The target is the regulatory protein RecX from Nitrospinota.

Target sequence: MPDDDALKQARNRALRFLTYRDRTEREMRTYLLGKDFDAPTVDLVVDYLKRLGYLDDTRFALQWGRYRIETKRFGRFRLQQDLRLKGLADSIVGETLRQLYGEVDEKELAREAAESKLVKWKNLDKQKQRQRLAGFLQRKGFTSEIVFDTVERLIPY

Starting minibinder sequence: MKLSKEEIDKRYKELRERFDKVYKMIENAEKGSLEAFKAFKKEAEELLKALRAEPEYEPLLRYAETMVPALGIMMKDLLEAKAKR

Here is the predicted structure of the unmutated complex.
């Protein structure tokens, strides 16, 4: 069993860390190990925080994913990348994408992002507009089918 | 009471500063820690009530909701340590 004082110190550090923002389990483990707490102590604190609901990777993924879609209008490939970078397990990433893009129409999301951006290119010729828009939507993480359909819909020949 | 985004951000920043101060007081077992914690708790609960009324502030609500329990656990440990002496 970890030392009682070390366990309390790790718990206090973890609770303080959570007051700044929500964290994934991986982020919390990395943080506590970086503070030189041993692995048994970190395990007990993480389990404690999970039991209390202070750590919940599914909740994190859904809240972060909704925020990114609302503010950045990400397609599924970019959101997948962002969620993986947060340290979320592939099963949680997959479930989150399925739920979120079942709630929002990814094709409409692409159209909205495209219309917002296209105003900036209205003085370019049509081929340059199409090229710029396709690159933009690709970087937003939309599927090739959605990128193509959106460009054809908004900037037809 | 409906607060603007700027007022919420200001009140959250003030609450954050007060949290850090009380955290250090309890960590150092300073005189007045219990009184400071009780005052913090009252003010934190007022802001939480306003945040719960506004769904768009859900992330701030989550963060602020951990502040009172974090200090409370530390305060309980401090009181228990003093009772043993």
């Amino acid at each position: 069993m970890p030392d009682d004082d070390a366990l309390k110190q790790a718990r206090n550090r973890a609770l303080r860390f959570l007051t700044y923002r929500d964290r994934t389990e991986r982020e919390m483990r990395t943080y506590l190990l970086g503070k030189d707490f041993d692995a048994p102590t970190v395990d007990l604190v993480v389990d404690y925080l999970k039991r209390l609901g202070y750590l919940d990777d599914t909740r994190f993924a859904l809240q972060w994913g909704r925020y990114r879609i609302e503010t950045k209008r990400f397609g599924r490939f970019r959101l997948q990348q962002d969620l993986r970078l947060k340290g979320l397990a592939d099963s949680i990433v997959g479930e989150t994408l399925r739920q979120l893009y079942g709630e929002v129409d990814e094709k409409e999301l692409a159209r909205e992002a495209a219309e917002s951006k296209l105003v900036k290119w209205k003085n370019l010729d049509k081929q340059k507009q199409r090229q710029r828009l396709a690159g933009f939507l690709q970087r937003k993480g939309f599927t090739s089918e959605i990128v193509f359909d959106t460009v054809e819909r908004l900037i037809p020949y | 009471m409906k607060l603007s985004k700027e007022e919420i951000d200001k009140r959250y920043k003030e609450l954050r500063e007060r949290f850090d101060k009380v955290y250090k007081m309890i960590e150092n077992a300073e005189k007045g820690s219990l009184e400071a914690f009780k005052a913090f708790k009252k003010e934190a609960e007022e802001l939480l009530k306003a945040l719960r009324a506004e769904p768009e502030y859900e992330p701030l609500l989550r963060y602020a909701e951990t502040m009172v329990p974090a200090l409370g656990i530390m305060m309980k440990d401090l009181l228990e340590a003093k009772a043993k002496r």

All structures and outcomes here are computed, so the verdicts reflect predicted interfaces rather than measured affinities.

What happens when the starting binder receives p.Tyr23Leu + p.Arg62Ser + p.Ile73Val? The mutant is far less likely to bind, by the model, and the starting design stays. In that design, Tyr23 in helix 1 rests against the target's Arg16, while Arg62 and Ile73 in helix 3 lie against the target's Arg59 and Arg11. The mutant cannot be placed reliably, so its contacts are unknown. Each edit shrinks a side chain, which may cost packing, but none can be singled out.

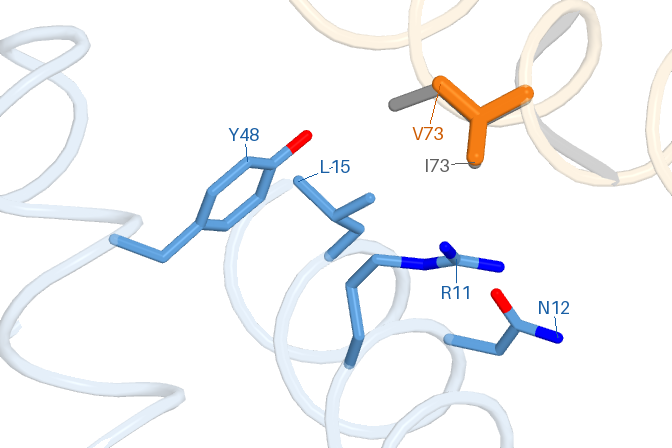
The p.Ile73Val edit, laid onto the earlier design's pose near target Arg11, Asn12, Leu15 and Tyr48, with the old side chain gray, the new one orange and target residues blue. In every panel, a dashed line is a polar contact in that particular model; the text follows the consensus of the predictions, so the two can differ.

How does p.Arg62Leu fare alone? The model finds it about as likely to bind as the starting design, which is kept. The binder's Arg62 touches the target's Arg59, bringing positive charges together, whereas leucine only grazes the target's Gln63. Relief from repulsion may offset the lost packing, or the position may simply matter little.

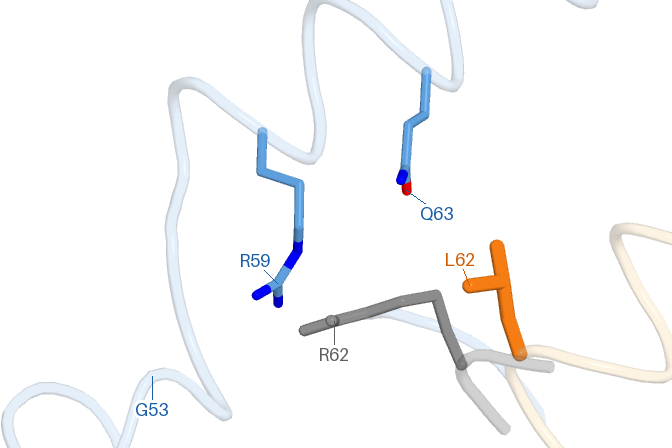
The p.Arg62Leu edit, with target Gly53, Arg59 and Gln63.

What does p.Asp20Pro + p.Met74Lys do? The predicted chance of binding falls sharply, and both edits are dropped. The binder's Asp20, in helix 1, only brushes the target's Arg16 and Tyr20, and its Met74, in helix 3, leans on the target's Asn12. No dependable pose emerges for the mutant. Proline could disrupt the helix, and lysine adds positive charge facing an arginine-rich surface, so either could be responsible.

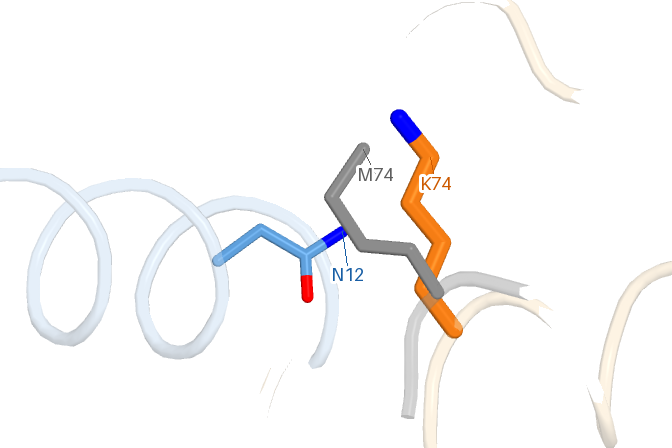
The p.Met74Lys edit, laid onto the earlier design's pose beside target Asn12.

How does the binder respond to p.Arg16Gly + p.Ala70Asn? It becomes much less likely to bind, by the model, so the starting design remains. The binder's Arg16, in helix 1, hydrogen-bonds to the backbone and side chain of target Thr19 and packs against that residue and Tyr20. The binder's Ala70, in helix 3, sits on target Leu15. The mutant's placement is uncertain, but glycine has no side chain to make those bonds, and asparagine puts a larger, polar group against a hydrophobic residue. Their effects cannot be separated.

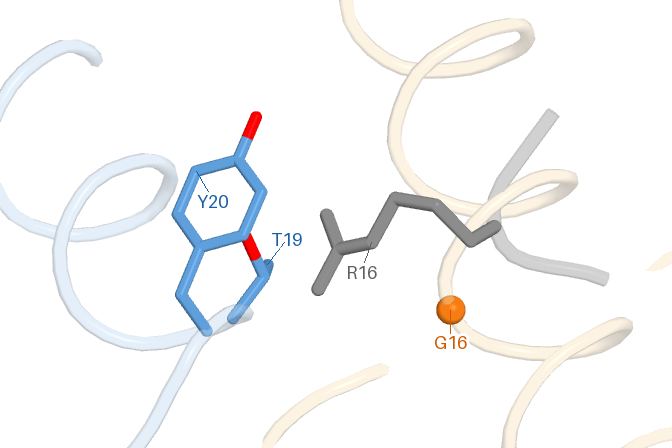
The p.Arg16Gly edit, with target Thr19 and Tyr20.

What follows from p.Glu58Phe + p.Met74Phe, both in helix 3? Binding is predicted to be far less likely, and neither edit is kept. The binder's Glu58 makes only glancing contact with target Gln63, while Met74 lies against target Asn12. The mutant has no trustworthy pose. A rigid ring may fit poorly where flexible methionine sat, although Met74 is never changed alone, so its importance remains an inference.

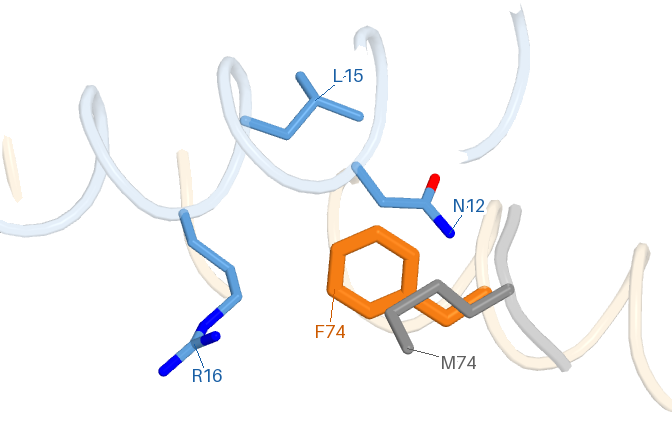
The p.Met74Phe edit, with target Asn12, Leu15 and Arg16.

What is the effect of p.Asp77Asn? By the model, the mutant is far less likely to bind, and the starting design holds. The binder's Asp77, in helix 3, forms a salt bridge with target Arg11 and rests against target Lys8. After the edit, the model cannot settle on a pose. Asparagine is nearly the same size as aspartate but neutral, so this single edit strongly suggests that the basic patch needs a negative partner.

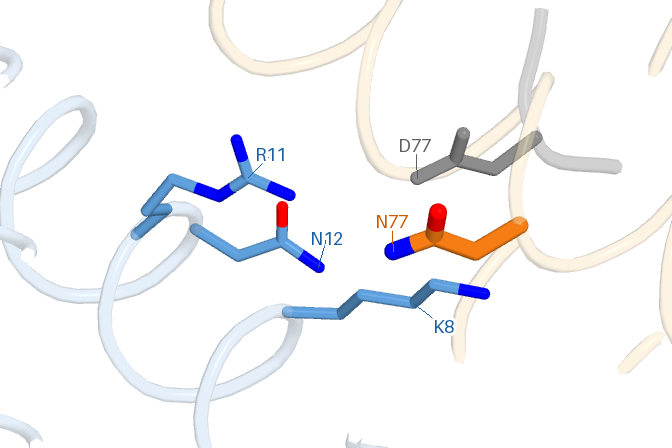
The p.Asp77Asn edit, with target Lys8, Arg11 and Asn12.

Where does p.Thr66Ile leave the design? It is more likely to bind, by the model, and becomes the best design so far. The binder's Thr66, in helix 3, packs against target Tyr54. Isoleucine keeps that contact and also reaches the target's Leu18 and Thr19. Replacing a hydroxyl with a larger hydrocarbon group probably fills this mostly nonpolar patch more completely.

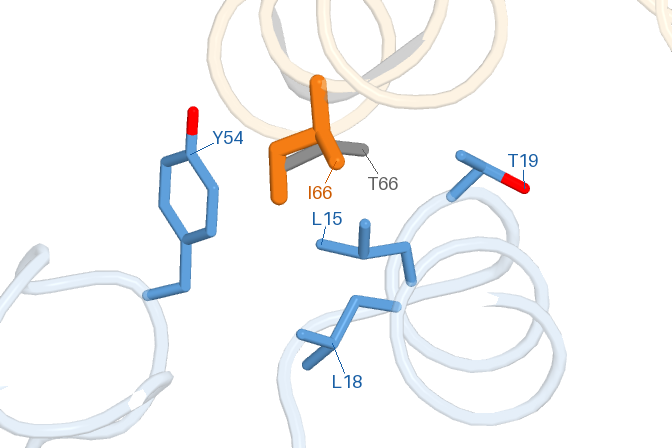
The p.Thr66Ile edit, with target Leu15, Leu18, Thr19 and Tyr54.

What comes of adding p.Arg16Gln + p.Tyr23Phe + p.Tyr63Arg? The modelled likelihood of binding rises, and all three edits are carried forward. The binder's Gln16 preserves arginine's hydrogen bonds to target Thr19 and its packing on Thr19 and Tyr20. Its Phe23 gives up tyrosine's hydrogen bond to the backbone of target Asn12 but packs against Asn12 and Arg16. In helix 3, Tyr63 lies against target Arg21 and Asp22; its replacement, Arg63, stays against Arg21 and hydrogen-bonds to the backbone of target Tyr20. Elsewhere, binder Glu27 gains a salt bridge to target Arg13, and binder Pro59 meets target Gln63. The gain belongs to the set, since no edit is tested alone.

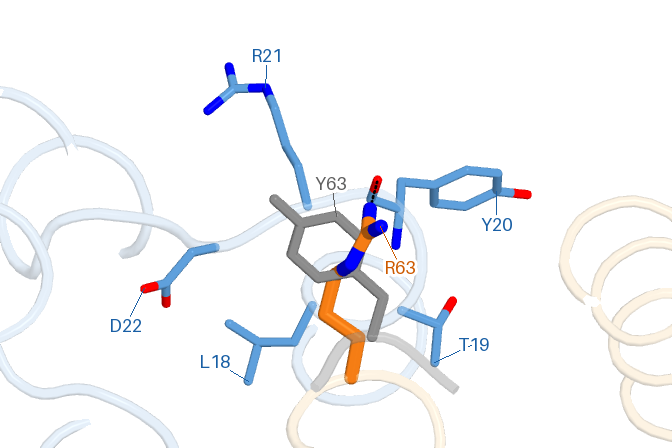
The p.Tyr63Arg edit, with target Leu18, Thr19, Tyr20, Arg21 and Asp22.

Does p.Asp20Thr change the prediction? The mutant is about as likely to bind as the best design so far, which stays in place. The binder's Asp20 now forms a salt bridge with target Arg16 and a hydrogen bond with target Tyr20, while threonine only skims them. The contacts do not explain the even result, but this salt bridge appears dispensable, unlike the one made by binder Asp77.

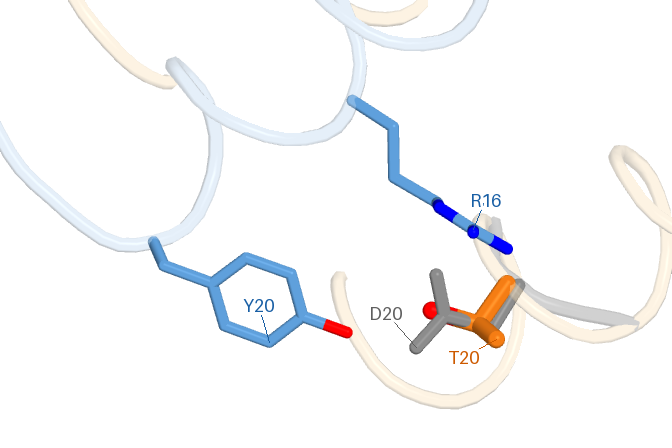
The p.Asp20Thr edit, with target Arg16 and Tyr20.

How does p.Phe23Glu + p.Asp77Gly compare with the best design so far? The model rates it far less likely to bind, and it is discarded. The binder's Phe23 covers target Asn12 and Arg16, and its Asp77 now forms salt bridges with both Lys8 and Arg11 of the target. No reliable pose is found for the mutant. Losing the charge at position 77 could suffice, as p.Asp77Asn suggests, so the cost of losing the ring is unknown.

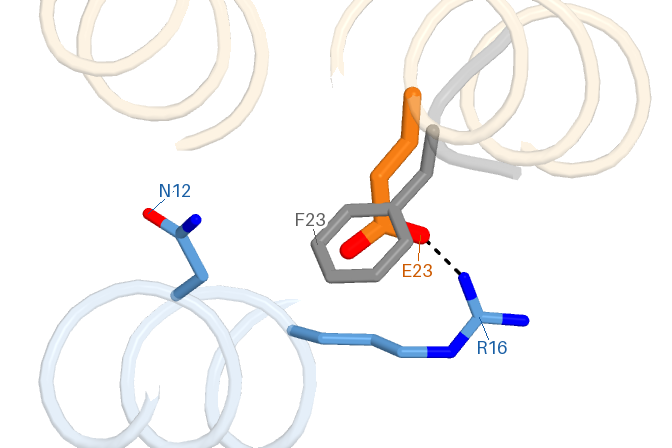
The p.Phe23Glu edit, with target Asn12 and Arg16.

What does the model make of p.Arg18Gln + p.Pro69Tyr? This mutant is more likely to bind and takes over as the best design so far. Binder position 18, in helix 1, has no lasting target contact with either side chain. In helix 3, Pro69 scarcely reaches target Tyr54, whereas Tyr69 packs against the target's Leu15, Tyr48, Leu52 and Tyr54 and hydrogen-bonds to Tyr48. Binder Arg62 also gains a salt bridge to target Asp22 and binder Arg63 meets target Thr19, while binder Pro59 loses target Gln63. Tyrosine suits a patch of leucines and aromatic rings, and removing proline may steady the helix. That edit is the likelier cause, though it is not isolated.

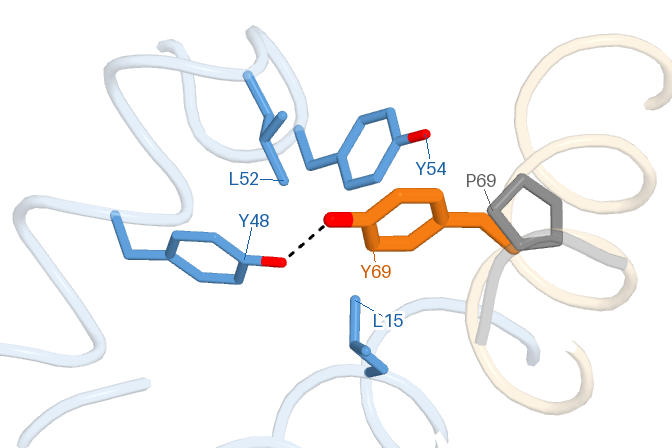
The p.Pro69Tyr edit, with target Leu15, Tyr48, Leu52 and Tyr54.

What about p.Gly32Glu + p.Tyr57Phe? The predicted chance of binding is essentially unchanged, and the edits are not adopted. Both positions lie in binder loops and make no consistent contact with the target before or after, which probably explains the result.

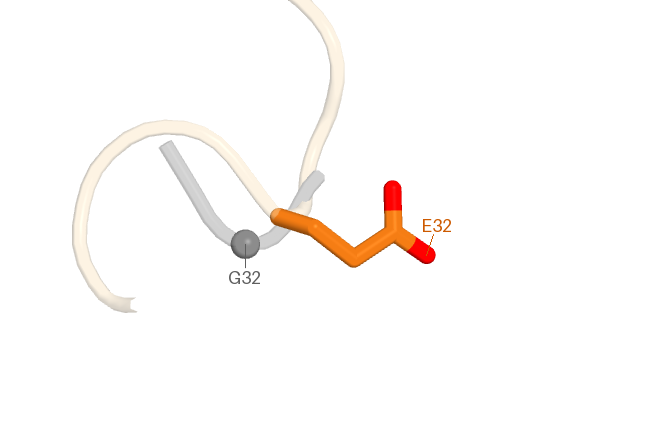
The p.Gly32Glu edit, with no target residue close enough to be drawn.

How does p.Tyr12His turn out? By the model, binding is about equally likely, so the best design so far stands. The binder's Tyr12, in helix 1, just grazes target Thr19, and histidine makes no steady contact. Nearby, binder Gln16 gains packing on Thr19, while binder Arg63 trades target Arg21 for target Tyr20 and a hydrogen bond to the Thr19 backbone. These shifts at the edge of the interface seem to balance out.

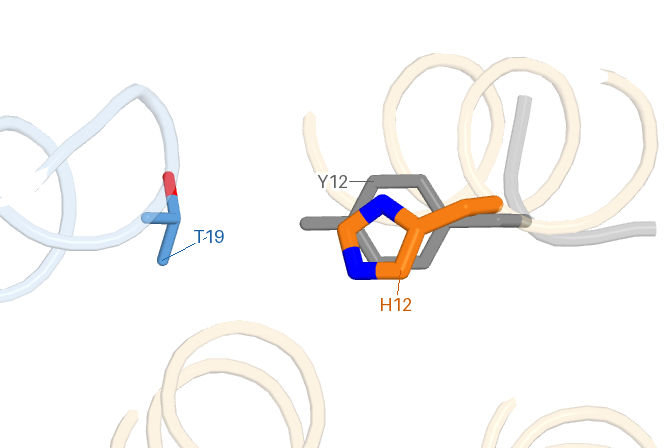
The p.Tyr12His edit, with target Thr19.

What results from p.Glu65Gln + p.Ile73Val in helix 3? The mutant is neither clearly more nor less likely to bind, by the model, and is set aside. Binder position 65 has no persistent target contact in either form, and Val73 rests against target Arg11 just as isoleucine does. This tolerance hints that valine was not the main problem in the first mutant, although the surrounding design has since changed.

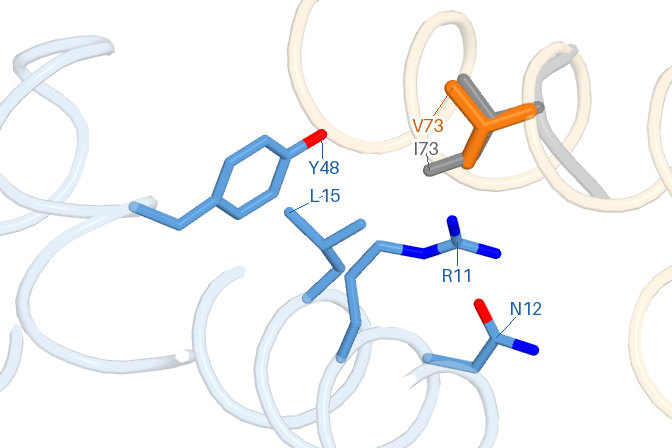
The p.Ile73Val edit, with target Arg11, Asn12, Leu15 and Tyr48.

What happens with p.Tyr12Asp + p.Phe19Gln + p.Phe23Ile in helix 1? Binding becomes far less likely in the prediction, and the edits are rejected. The binder's Asp12 loses tyrosine's light touch on target Thr19. Gln19 packs on and hydrogen-bonds to Thr19 but loses phenylalanine's contact with target Arg16, and Ile23 keeps Arg16 but loses target Asn12. Binder Glu27 switches its salt bridge from target Arg13 to Arg16, binder Asp77 gains a hydrogen bond to target Asn12, and binder Pro59 regains target Gln63. Meanwhile, binder Gln16 and Arg63 lose their packing on target Tyr20 and Arg21, respectively. The new polar bonds apparently cannot replace the lost aromatic packing, though no single edit can be blamed.

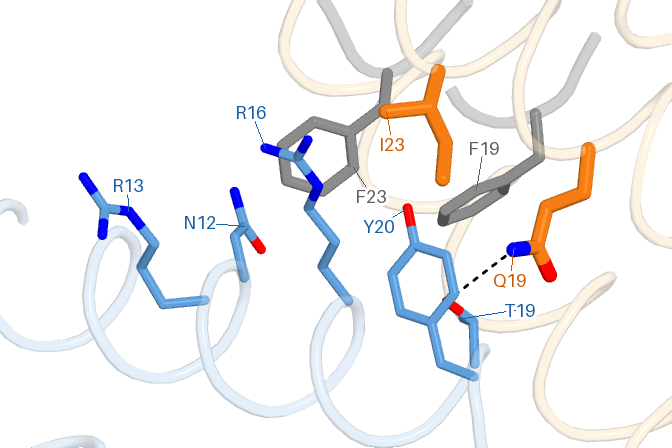
The p.Phe19Gln and p.Phe23Ile edits, with target Asn12, Arg13, Arg16, Thr19 and Tyr20.

The best design overall carries p.Arg16Gln + p.Arg18Gln + p.Tyr23Phe + p.Tyr63Arg + p.Thr66Ile + p.Pro69Tyr. By the model, it is far more likely to bind than the starting design, and its interface is predicted with confidence.

Final sequence: MKLSKEEIDKRYKELQEQFDKVFKMIENAEKGSLEAFKAFKKEAEELLKALRAEPEYEPLLRRAEIMVYALGIMMKDLLEAKAKR

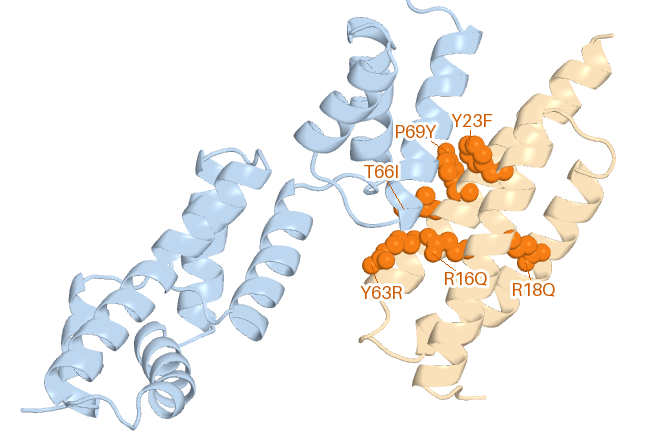
The whole final complex, with the target pale blue, the binder pale orange and the side chains that differ from the start as orange spheres.

The predictions favor a binder whose helix 3 covers the target's Leu15, Leu18, Thr19, Tyr48, Leu52 and Tyr54, using a branched hydrophobic residue at 66 and probably a tyrosine at 69. They also favor a negative charge at binder position 77, facing target Lys8 and Arg11. These preferences at 66 and 77 rest on single edits and are the firmest.

Grouped edits lend weaker support to aromatic rings at binder positions 19 and 23 against target Arg16, a hydrogen-bonding side chain at 16 for target Thr19, a small residue at 70 and methionine at 74. Binder positions 12, 20, 62 and 73 tolerate the substitutions histidine, threonine, leucine and valine, respectively. The predictions argue against neutralizing Asp77 and, less directly, against stripping the rings from helix 1 or putting glycine or proline into its contact face.